# Substitutions in a minibinder against a Fictibacillus acetyltransferase

The target is an acetyltransferase (GNAT) domain-containing protein from Fictibacillus, or possibly one domain of it.

Target sequence: MRKCSVNEMTIRRPAKTDQEELNELFIAVIKHTFKKEGLSHMTEEMEEEIEQKKQFLETDLVSNGIAHYFLIAVDADKNKIIGTIACGPANELILSGTNGVLKDCLEIGTVFVHPAYQKQGVGSALLSHLIRDMREKGIIRYCLDSGYKQAQNVWRNKLGEPSYFMEDYWGEGNHHMIWTKTI

Starting binder, 93 residues: NNETTEEFIERQKEFMKYYNPLLKVIGENGYDNISDEVLDLLYKAAKIALGEDEAKKLVGELKKSKSAKFLKEILKKMRQAMMVRRMKSKPKK

Structure prediction before any mutation:
């Protein structure tokens, strides 16, 4: 993947006209993640992750951001979608792993940056923008999780140690981590 | 269910003991090569995820058919029962 630079980035809500490009972004990021984690052999799991994110986006578009809420980052010069972030109800793994403690907590997820645009602050800009929107809506906390080592390192650097640690959940040496934060 | 969080985590850990090697073997040899090793690992994983009776039934049917499509269906049933999904969010630095 050739690396691209972004000169001017805008962050906005998705529209129905963005759906096809966003679905392609989900495919690109999830395939890249599975490759980087050494999980390319888990083809059915990869397809399930892709379909889940497509469903989350559809839920946002149908509900006008009420049932699931996305923001997207656009490279303004190229008119290209280069990143996403979303929030919605906490997923079943979070609920099961915390014995339901987080049932009323919003989950931040689908934090994707196009592989060619990584390490340029896109993810951080999306997160800052989403947190601002959440504050304006009176939301006071959120959670998120990851079972991927690279994502876990990113979140540990941004948020500190996880609030919940599920040792070896994905097999020996492969943990699941859940963060909670107050806005 | 009445499963504690600790019981849930321990059951998932035991499941992954067989599921991870199973997927590695499938990845190396393809879905069409349904060896005795695949059948053994699949049975052990399915027993945890689906129970002994269901595991015997599905693995027995797979042994007869050798169907890659049916293997994929069994894997999906196990994932649904064990909530095997890792990808929730993934920014790169």
């Amino acid at each position: 993947m050739r690396k691209c630079s972004v000169n001017e980035m805008t962050i906005r809500r998705p529209a129905k006209t963005d759906q096809e490009e966003l679905n392609e972004l989900f495919i690109a990021v999830i395939k890249h993640t599975f490759k980087k984690e050494g999980l390319s052999h888990m083809t059915e799991e990869m397809e399930e992750e892709i379909e889940q994110k497509k469903q989350f986006l559809e839920t946002d578009l149908v509900s006008n951001g009420i049932a699931h809420y996305f923001l997207i980052a656009v490279d303004a010069d190229k008119n290209k979608i280069i990143g996403t972030i979303a929030c919605g109800p906490a997923n079943e793994l979070i609920l099961s792993g915390t014995n339901g403690v987080l049932k009323d907590c919003l989950e931040i997820g689908t934090v994707f940056v196009h592989p060619a645009y990584q390490k340029q602050g896109v993810g951080s800009a999306l997160l800052s923008h989403l947190i601002r929107d959440m504050r304006e809506k009176g939301i006071i906390r959120y959670c998120l999780d990851s079972g991927y080592k690279q994502a876990q390192n990113v979140w540990r650097n941004k948020l500190g140690e996880p609030s919940y640690f599920m040792e070896d959940y994905w097999g020996e040496g492969n943990h699941h981590m859940i963060w909670t934060k107050t806005i | 269910n009445n499963e504690t969080t600790e019981e849930f985590i321990e059951r998932q850990k035991e499941f992954m003991k067989y599921y991870n090697p199973l997927l590695k073997v499938i990845g190396e040899n393809g879905y069409d090569n349904i060896s005795d090793e695949v059948l053994d690992l699949l049975y052990k994983a399915a027993k945890i995820a689906l129970g002994e009776d269901e595991a015997k039934k599905l693995v027995g049917e797979l042994k007869k058919s050798k169907s890659a499509k049916f293997l994929k269906e069994i894997l999906k049933k196990m994932r649904q029962a064990m909530m095997v999904r890792r990808m929730k969010s993934k920014p790169k630095k």

The target's site includes an acidic helix bearing Glu44, Glu45 and Glu48, a patch around Gly97, and a loop presenting Asp168, Tyr169 and Trp170.

Every structure and outcome here is computed, with nothing measured in a laboratory. Each step modifies the best design so far. Substituted residues belong to the binder, and the residues they touch belong to the target.

## 1. T5A

Thr5, in binder helix 1, rests against target Gly97. Suppose a colleague expects T5A to weaken binding: does the prediction agree?

Result: No, predicted binding is stronger, and T5A carries forward. Ala5 keeps that contact and adds a backbone hydrogen bond to target Asn99. The pose shifts, perhaps because the smaller side chain lets the helix settle closer.

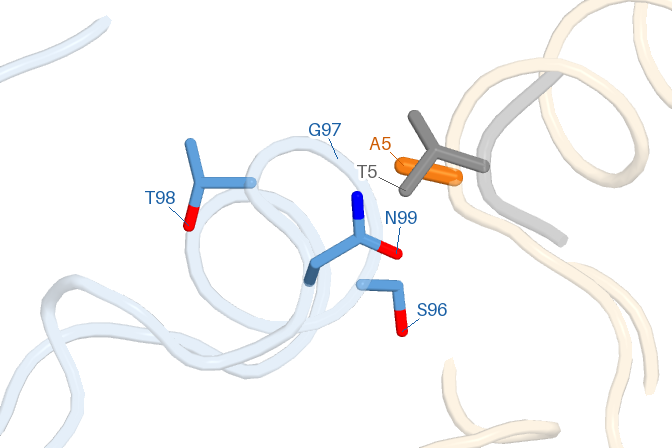
T5A, with the old side chain gray and the new orange, beside target Ser96 through Asn99 in blue. Throughout, dashed lines are the polar contacts of just the one model drawn; a bond that most other predictions lack is treated as absent in the text.

## 2. T4N and K24N

Loop residue Thr4 grazes target Asn99, and Lys24 in helix 1 grazes His41. Should we expect a downgrade?

Result: No, essentially a lateral move in predicted binding, and neither substitution is kept. Both asparagines remain marginal contacts. A shifted pose adds packing elsewhere, without evident benefit.

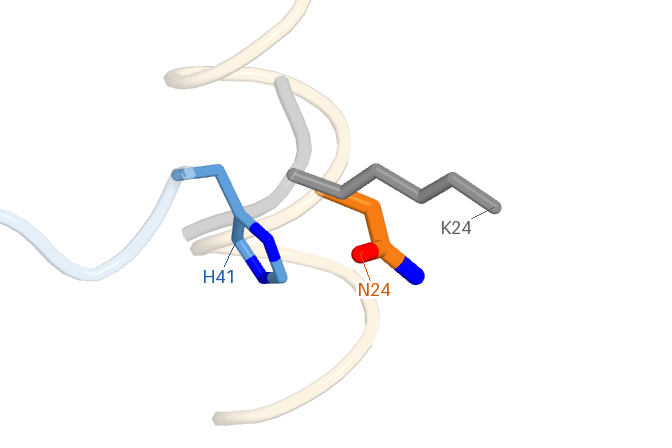
K24N beside target His41.

## 3. Y19V, K24N and R79Y

In helix 1, Tyr19 hydrogen-bonds to target Glu45 and Lys24 skims His41. Arg79, in helix 4, forms salt bridges with Glu45 and Glu48. How does the computed favourability of binding respond?

Result: It falls steeply, and the variant is dropped. No reliable pose emerges. Losing partners for the target's glutamates is a plausible cause, though no substitution is isolated.

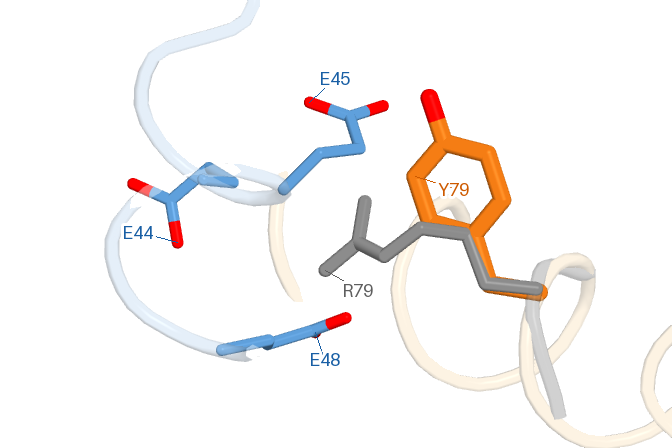
R79Y laid onto the earlier pose, near target Glu44, Glu45 and Glu48.

## 4. Y31N and R79N

Loop residue Tyr31 brushes target Thr43 and Glu44, while Arg79 pairs with Glu45 and Glu48. Is this variant predicted to bind more tightly or more loosely?

Result: Far more loosely, so it is set aside. Its placement is uncertain, but short, neutral asparagine cannot reproduce arginine's salt bridges, which may explain the loss.

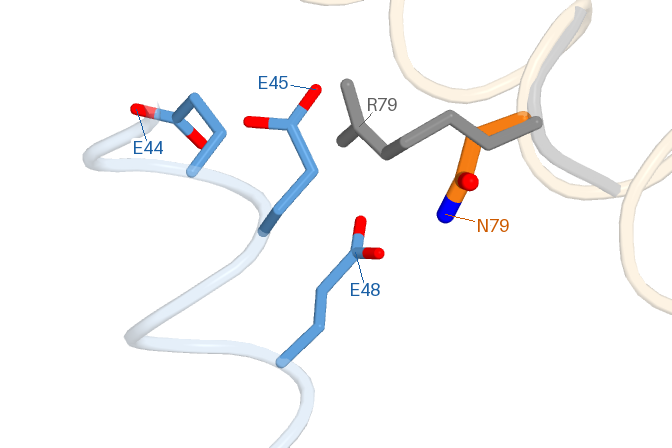
R79N laid onto the earlier pose, near target Glu44, Glu45 and Glu48.

## 5. T4N, A5N and K13G

Thr4 grazes target Asn99, Ala5 meets Gly97 and Asn99, and Lys13 in helix 1 lies against Asp168. Does the modelled variant bind less well?

Result: Yes, much less well in the prediction, and it is discarded. Without a dependable pose, we can only suspect crowding at position 5, the lost positive charge, or glycine loosening the helix.

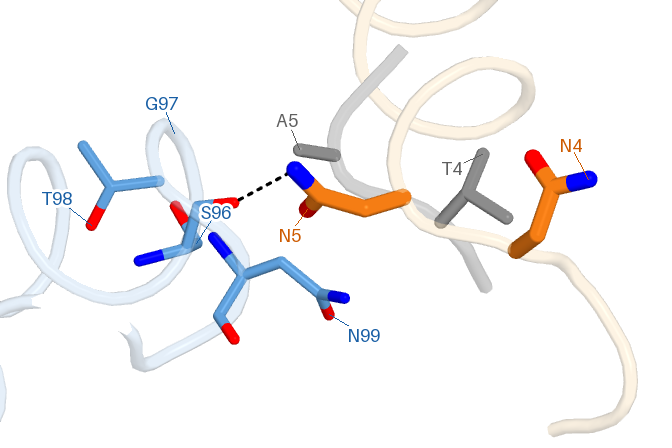
A5N and T4N beside target Ser96 through Asn99.

## 6. Q12G and M87G

Gln12, in helix 1, leans on target Tyr169, while loop residue Met87 just reaches Glu92. How should this variant rank against the best design so far?

Result: Far above it in predicted binding, and both substitutions stay. Gly12 hardly meets Tyr169, and Gly87 has no consistent partner. Binder Phe8, Lys13 and Tyr31 gain packing against target Leu93, Tyr169 and Glu44, respectively, although some other packing disappears. Removing bulk may let neighbours fit better, but neither glycine earns sole credit.

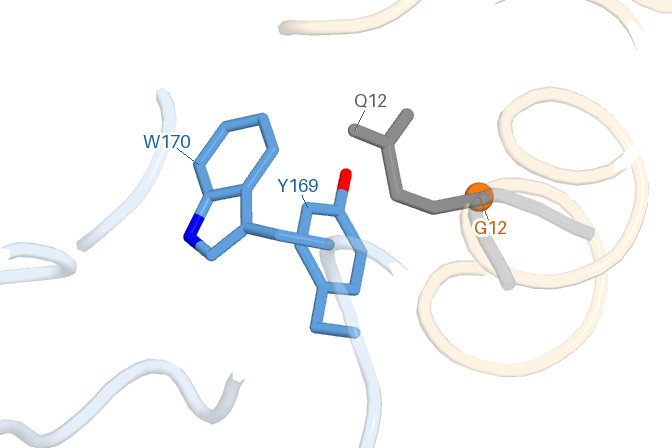
Q12G beside target Tyr169 and Trp170.

## 7. M16G and R85L

Met16, in helix 1, sits against target Trp170. Loop residue Arg85 hydrogen-bonds to Ser96 and Asn99. Would a colleague be justified in expecting poorer binding?

Result: Yes, predicted binding is far poorer, and the pair is rejected. Gly16 loses Trp170, while Leu85 meets target Glu48 in a shifted pose. Stripping methionine's nonpolar surface from the tryptophan ring probably contributes.

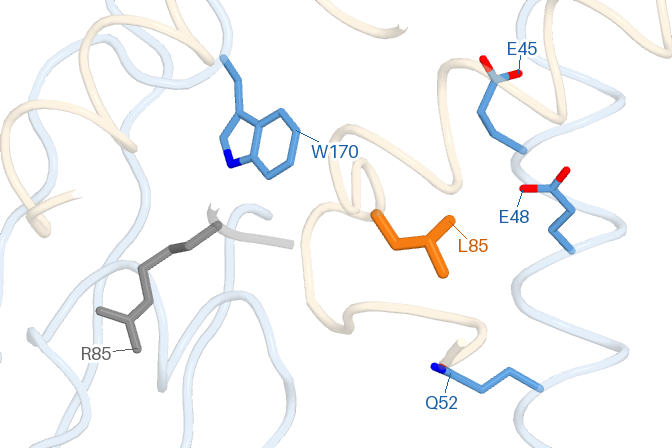
R85L near target Glu45, Glu48, Gln52 and Trp170, with the old binder laid onto the new pose.

## 8. F8D, K72A and R85Q

Phe8, in helix 1, nestles against target Leu93, Ser96 and Tyr169. Lys72, in helix 4, forms a salt bridge with Glu44, and Arg85 holds Ser96 and Asn99. Should this count as a predicted downgrade?

Result: Yes, a large one, and nothing is kept. The pose is unresolved. Charged aspartate probably suits Phe8's largely nonpolar surroundings badly, and alanine cannot form a salt bridge.

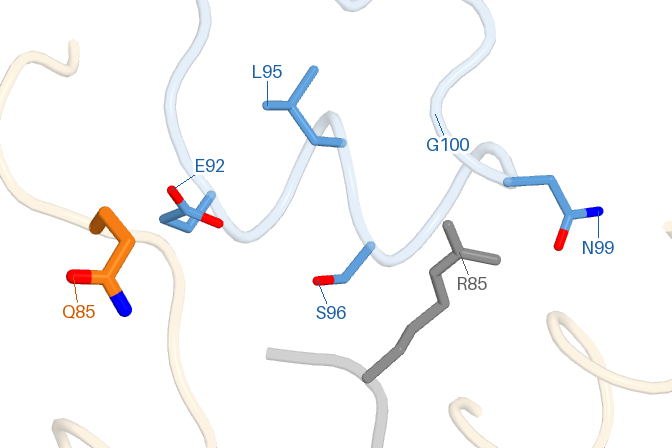
R85Q laid onto the earlier pose, near target Glu92, Ser96 and Asn99.

## 9. K13R and R79G

Lys13 touches target Asp168 and Tyr169, and Arg79 bridges Glu45 and Glu48. What happens to the computed favourability of binding?

Result: It drops sharply, leaving no trustworthy pose, and both originals stay. Because K13R preserves charge, suspicion falls more on losing Arg79, though the effects are not separated.

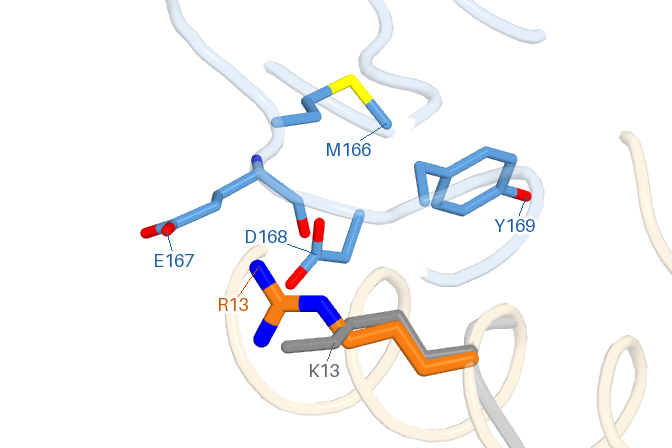
K13R laid onto the earlier pose, near target Met166 through Tyr169.

## 10. M83A and R85S

Loop residue Met83 contacts target Leu93 and, through its backbone, Ser96. Arg85 engages Ser96 and Asn99. Is predicted binding tighter or looser?

Result: Neither; predicted affinity is about the same, and the pair is not adopted. The pose shifts, with Ala83 against target Glu92 and Leu93 and Ser85 making only glancing contacts. Gains elsewhere, including binder Val84 against target Trp170, may compensate.

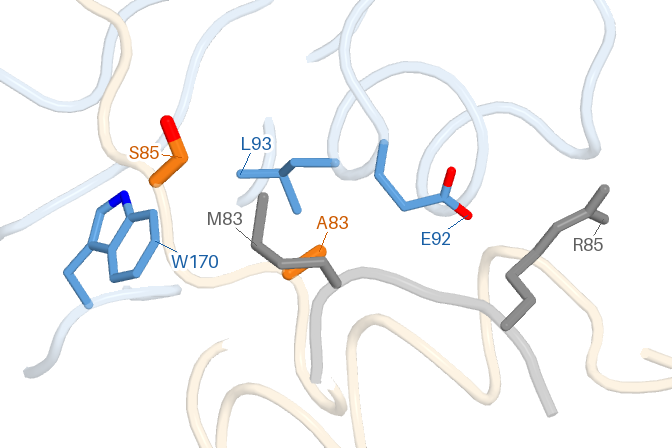
R85S and M83A near target Glu92, Leu93 and Trp170, with the old binder laid onto the new pose.

## 11. R85S, K88G and P91Q

Arg85 bonds to target Ser96 and Asn99. Further along the binder's tail, Lys88 and Pro91 lack regular partners. Should we expect this variant to bind less well?

Result: No, it is predicted to bind better, and all three carry forward. The new residues touch the target only lightly, but in the shifted pose binder Arg86 gains packing against target Leu39 and a backbone-to-backbone hydrogen bond with Gly147. A more flexible tail may permit this arrangement.

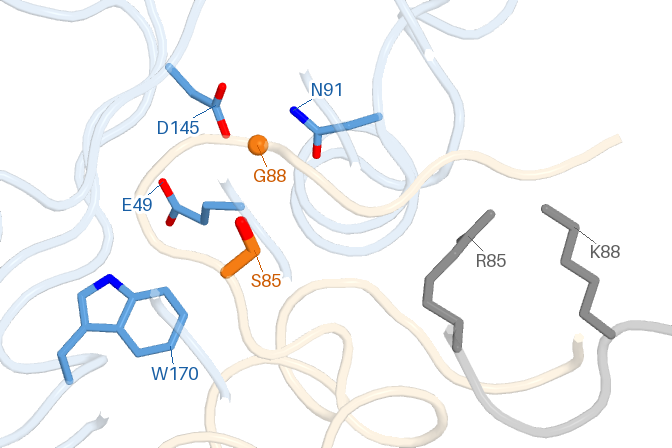
R85S and K88G near target Glu49, Asn91, Asp145 and Trp170, with the old binder laid onto the new pose.

## 12. Y19N, R86Q and G88Q

Tyr19 hydrogen-bonds to target Glu45. In the tail, Arg86 lies among Leu39, Gly147, Tyr148 and Trp170, while Gly88 skims Asn91, Glu107 and Asp145. Where does this variant rank in predicted binding?

Result: Below the best design so far, which stands. The pose shifts, Asn19 loses Glu45, and Gln88 stays peripheral. Gln86 keeps Trp170 and makes a backbone hydrogen bond to Tyr148, but loses Leu39 and Gly147. The shorter side chains at 19 and 86 may lack reach.

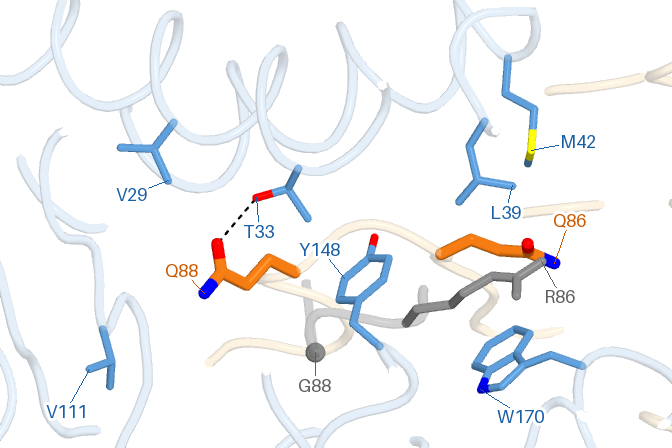
R86Q and G88Q near target Leu39, Tyr148 and Trp170.

## 13. Q91P and K92V

In the tail, Gln91 brushes target Gln52, Asn91 and Glu92, and Lys92 has no lasting contact. Is our colleague's expectation of weaker binding borne out?

Result: No, predicted binding is comparable, and neither substitution is retained. Pro91 meets target Phe56 and Val92 meets Glu92. The contacts do not explain why this added packing brings no gain.

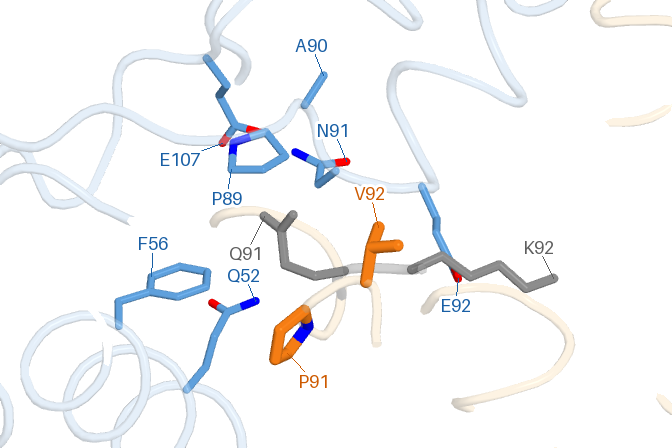
Q91P and K92V near target Gln52, Phe56, Asn91 and Glu92.

## 14. A5Q and R79E

Ala5 fits against target Gly97, Thr98 and Asn99. Arg79 rests on Glu45 and pairs with Glu48. Does the prediction make this a downgrade?

Result: Yes, a severe one, and it is discarded. In a different pose, Gln5 is disengaged and Glu79 contacts target Val101, Arg141 and Thr180. Repulsion from the acidic helix and crowding at position 5 could both displace the binder.

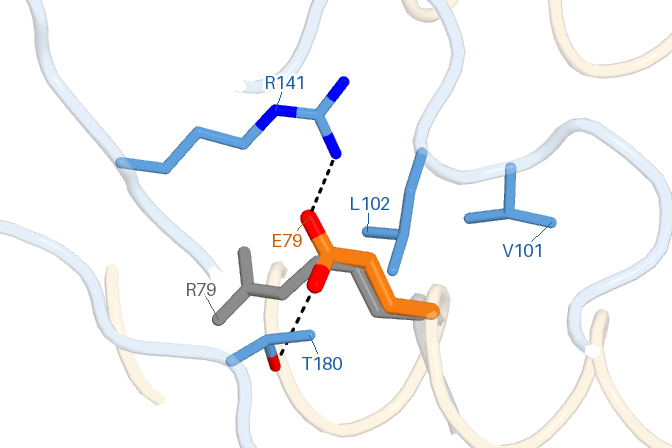
R79E near target Val101, Arg141 and Thr180, with the old binder laid onto the new pose.

## 15. T4W, L23Q and K92S

Thr4 grazes target Asn99, Leu23 in helix 1 presses against Met42, and Lys92 has no settled partner. How is the computed favourability of binding affected?

Result: It goes down, and the variant is dropped. Trp4 lies against target Ser96 and Asn99, Gln23 still meets Met42, and Ser92 makes faint contacts. As the pose shifts, binder Ala5 loses Gly97, Thr98 and its hydrogen bond, suggesting that bulky tryptophan pries it away.

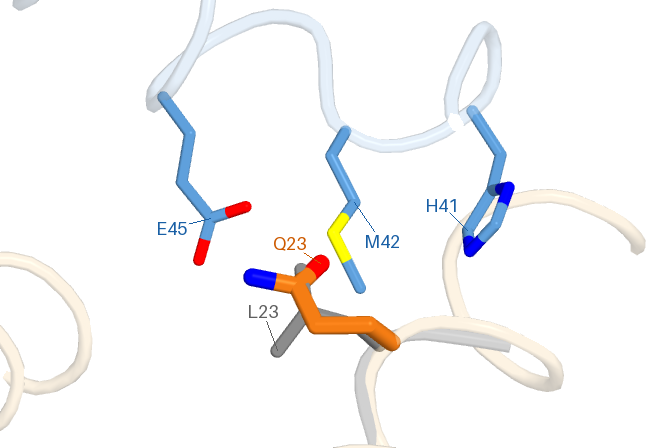
L23Q beside target His41, Met42 and Glu45.

## 16. K13E

Lys13 lies against target Asp168 and Tyr169. With its charge reversed, is the binder predicted to bind less well?

Result: Yes, far less well, so lysine stays. No credible pose emerges, but repulsion from target Glu167 and Asp168 is a likely reason.

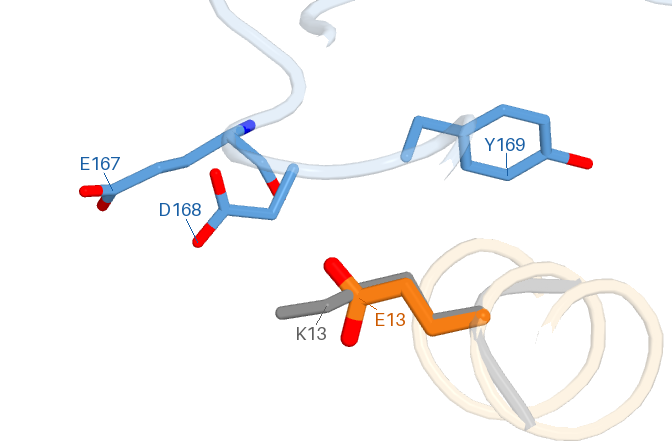
K13E laid onto the earlier pose, near target Glu167, Asp168 and Tyr169.

## What this target wants

The best design overall comes from step 11. It carries T5A, Q12G, R85S, M87G, K88G and P91Q, and is predicted to bind far better than the start.

Final binder: NNETAEEFIERGKEFMKYYNPLLKVIGENGYDNISDEVLDLLYKAAKIALGEDEAKKLVGELKKSKSAKFLKEILKKMRQAMMVSRGGSKQKK

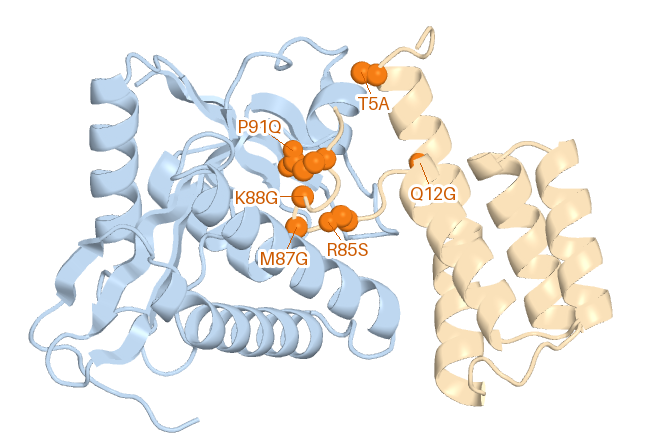
The final complex, with the target pale blue, the binder pale orange and side chains that differ from the start as orange spheres.

The predictions favor positive side chains facing the target's acidic patches: binder Lys13 beside Asp168, and binder Arg79 beside Glu45 and Glu48. They also favor a small residue at binder position 5, against target Gly97. Only positions 5 and 13 are tested alone.

Grouped substitutions suggest keeping nonpolar Phe8, Met16 and Leu23 against target Leu93, Trp170 and Met42, respectively, and Tyr19 within hydrogen-bonding reach of target Glu45. They also support little bulk at binder positions 12 and 87, and a flexible tail that lets the long Arg86 settle by target Leu39 and Gly147.

The predictions disfavor glutamate at binder position 13 and, less certainly, acidic residues at 8 or 79 and extra bulk at 4 or 5.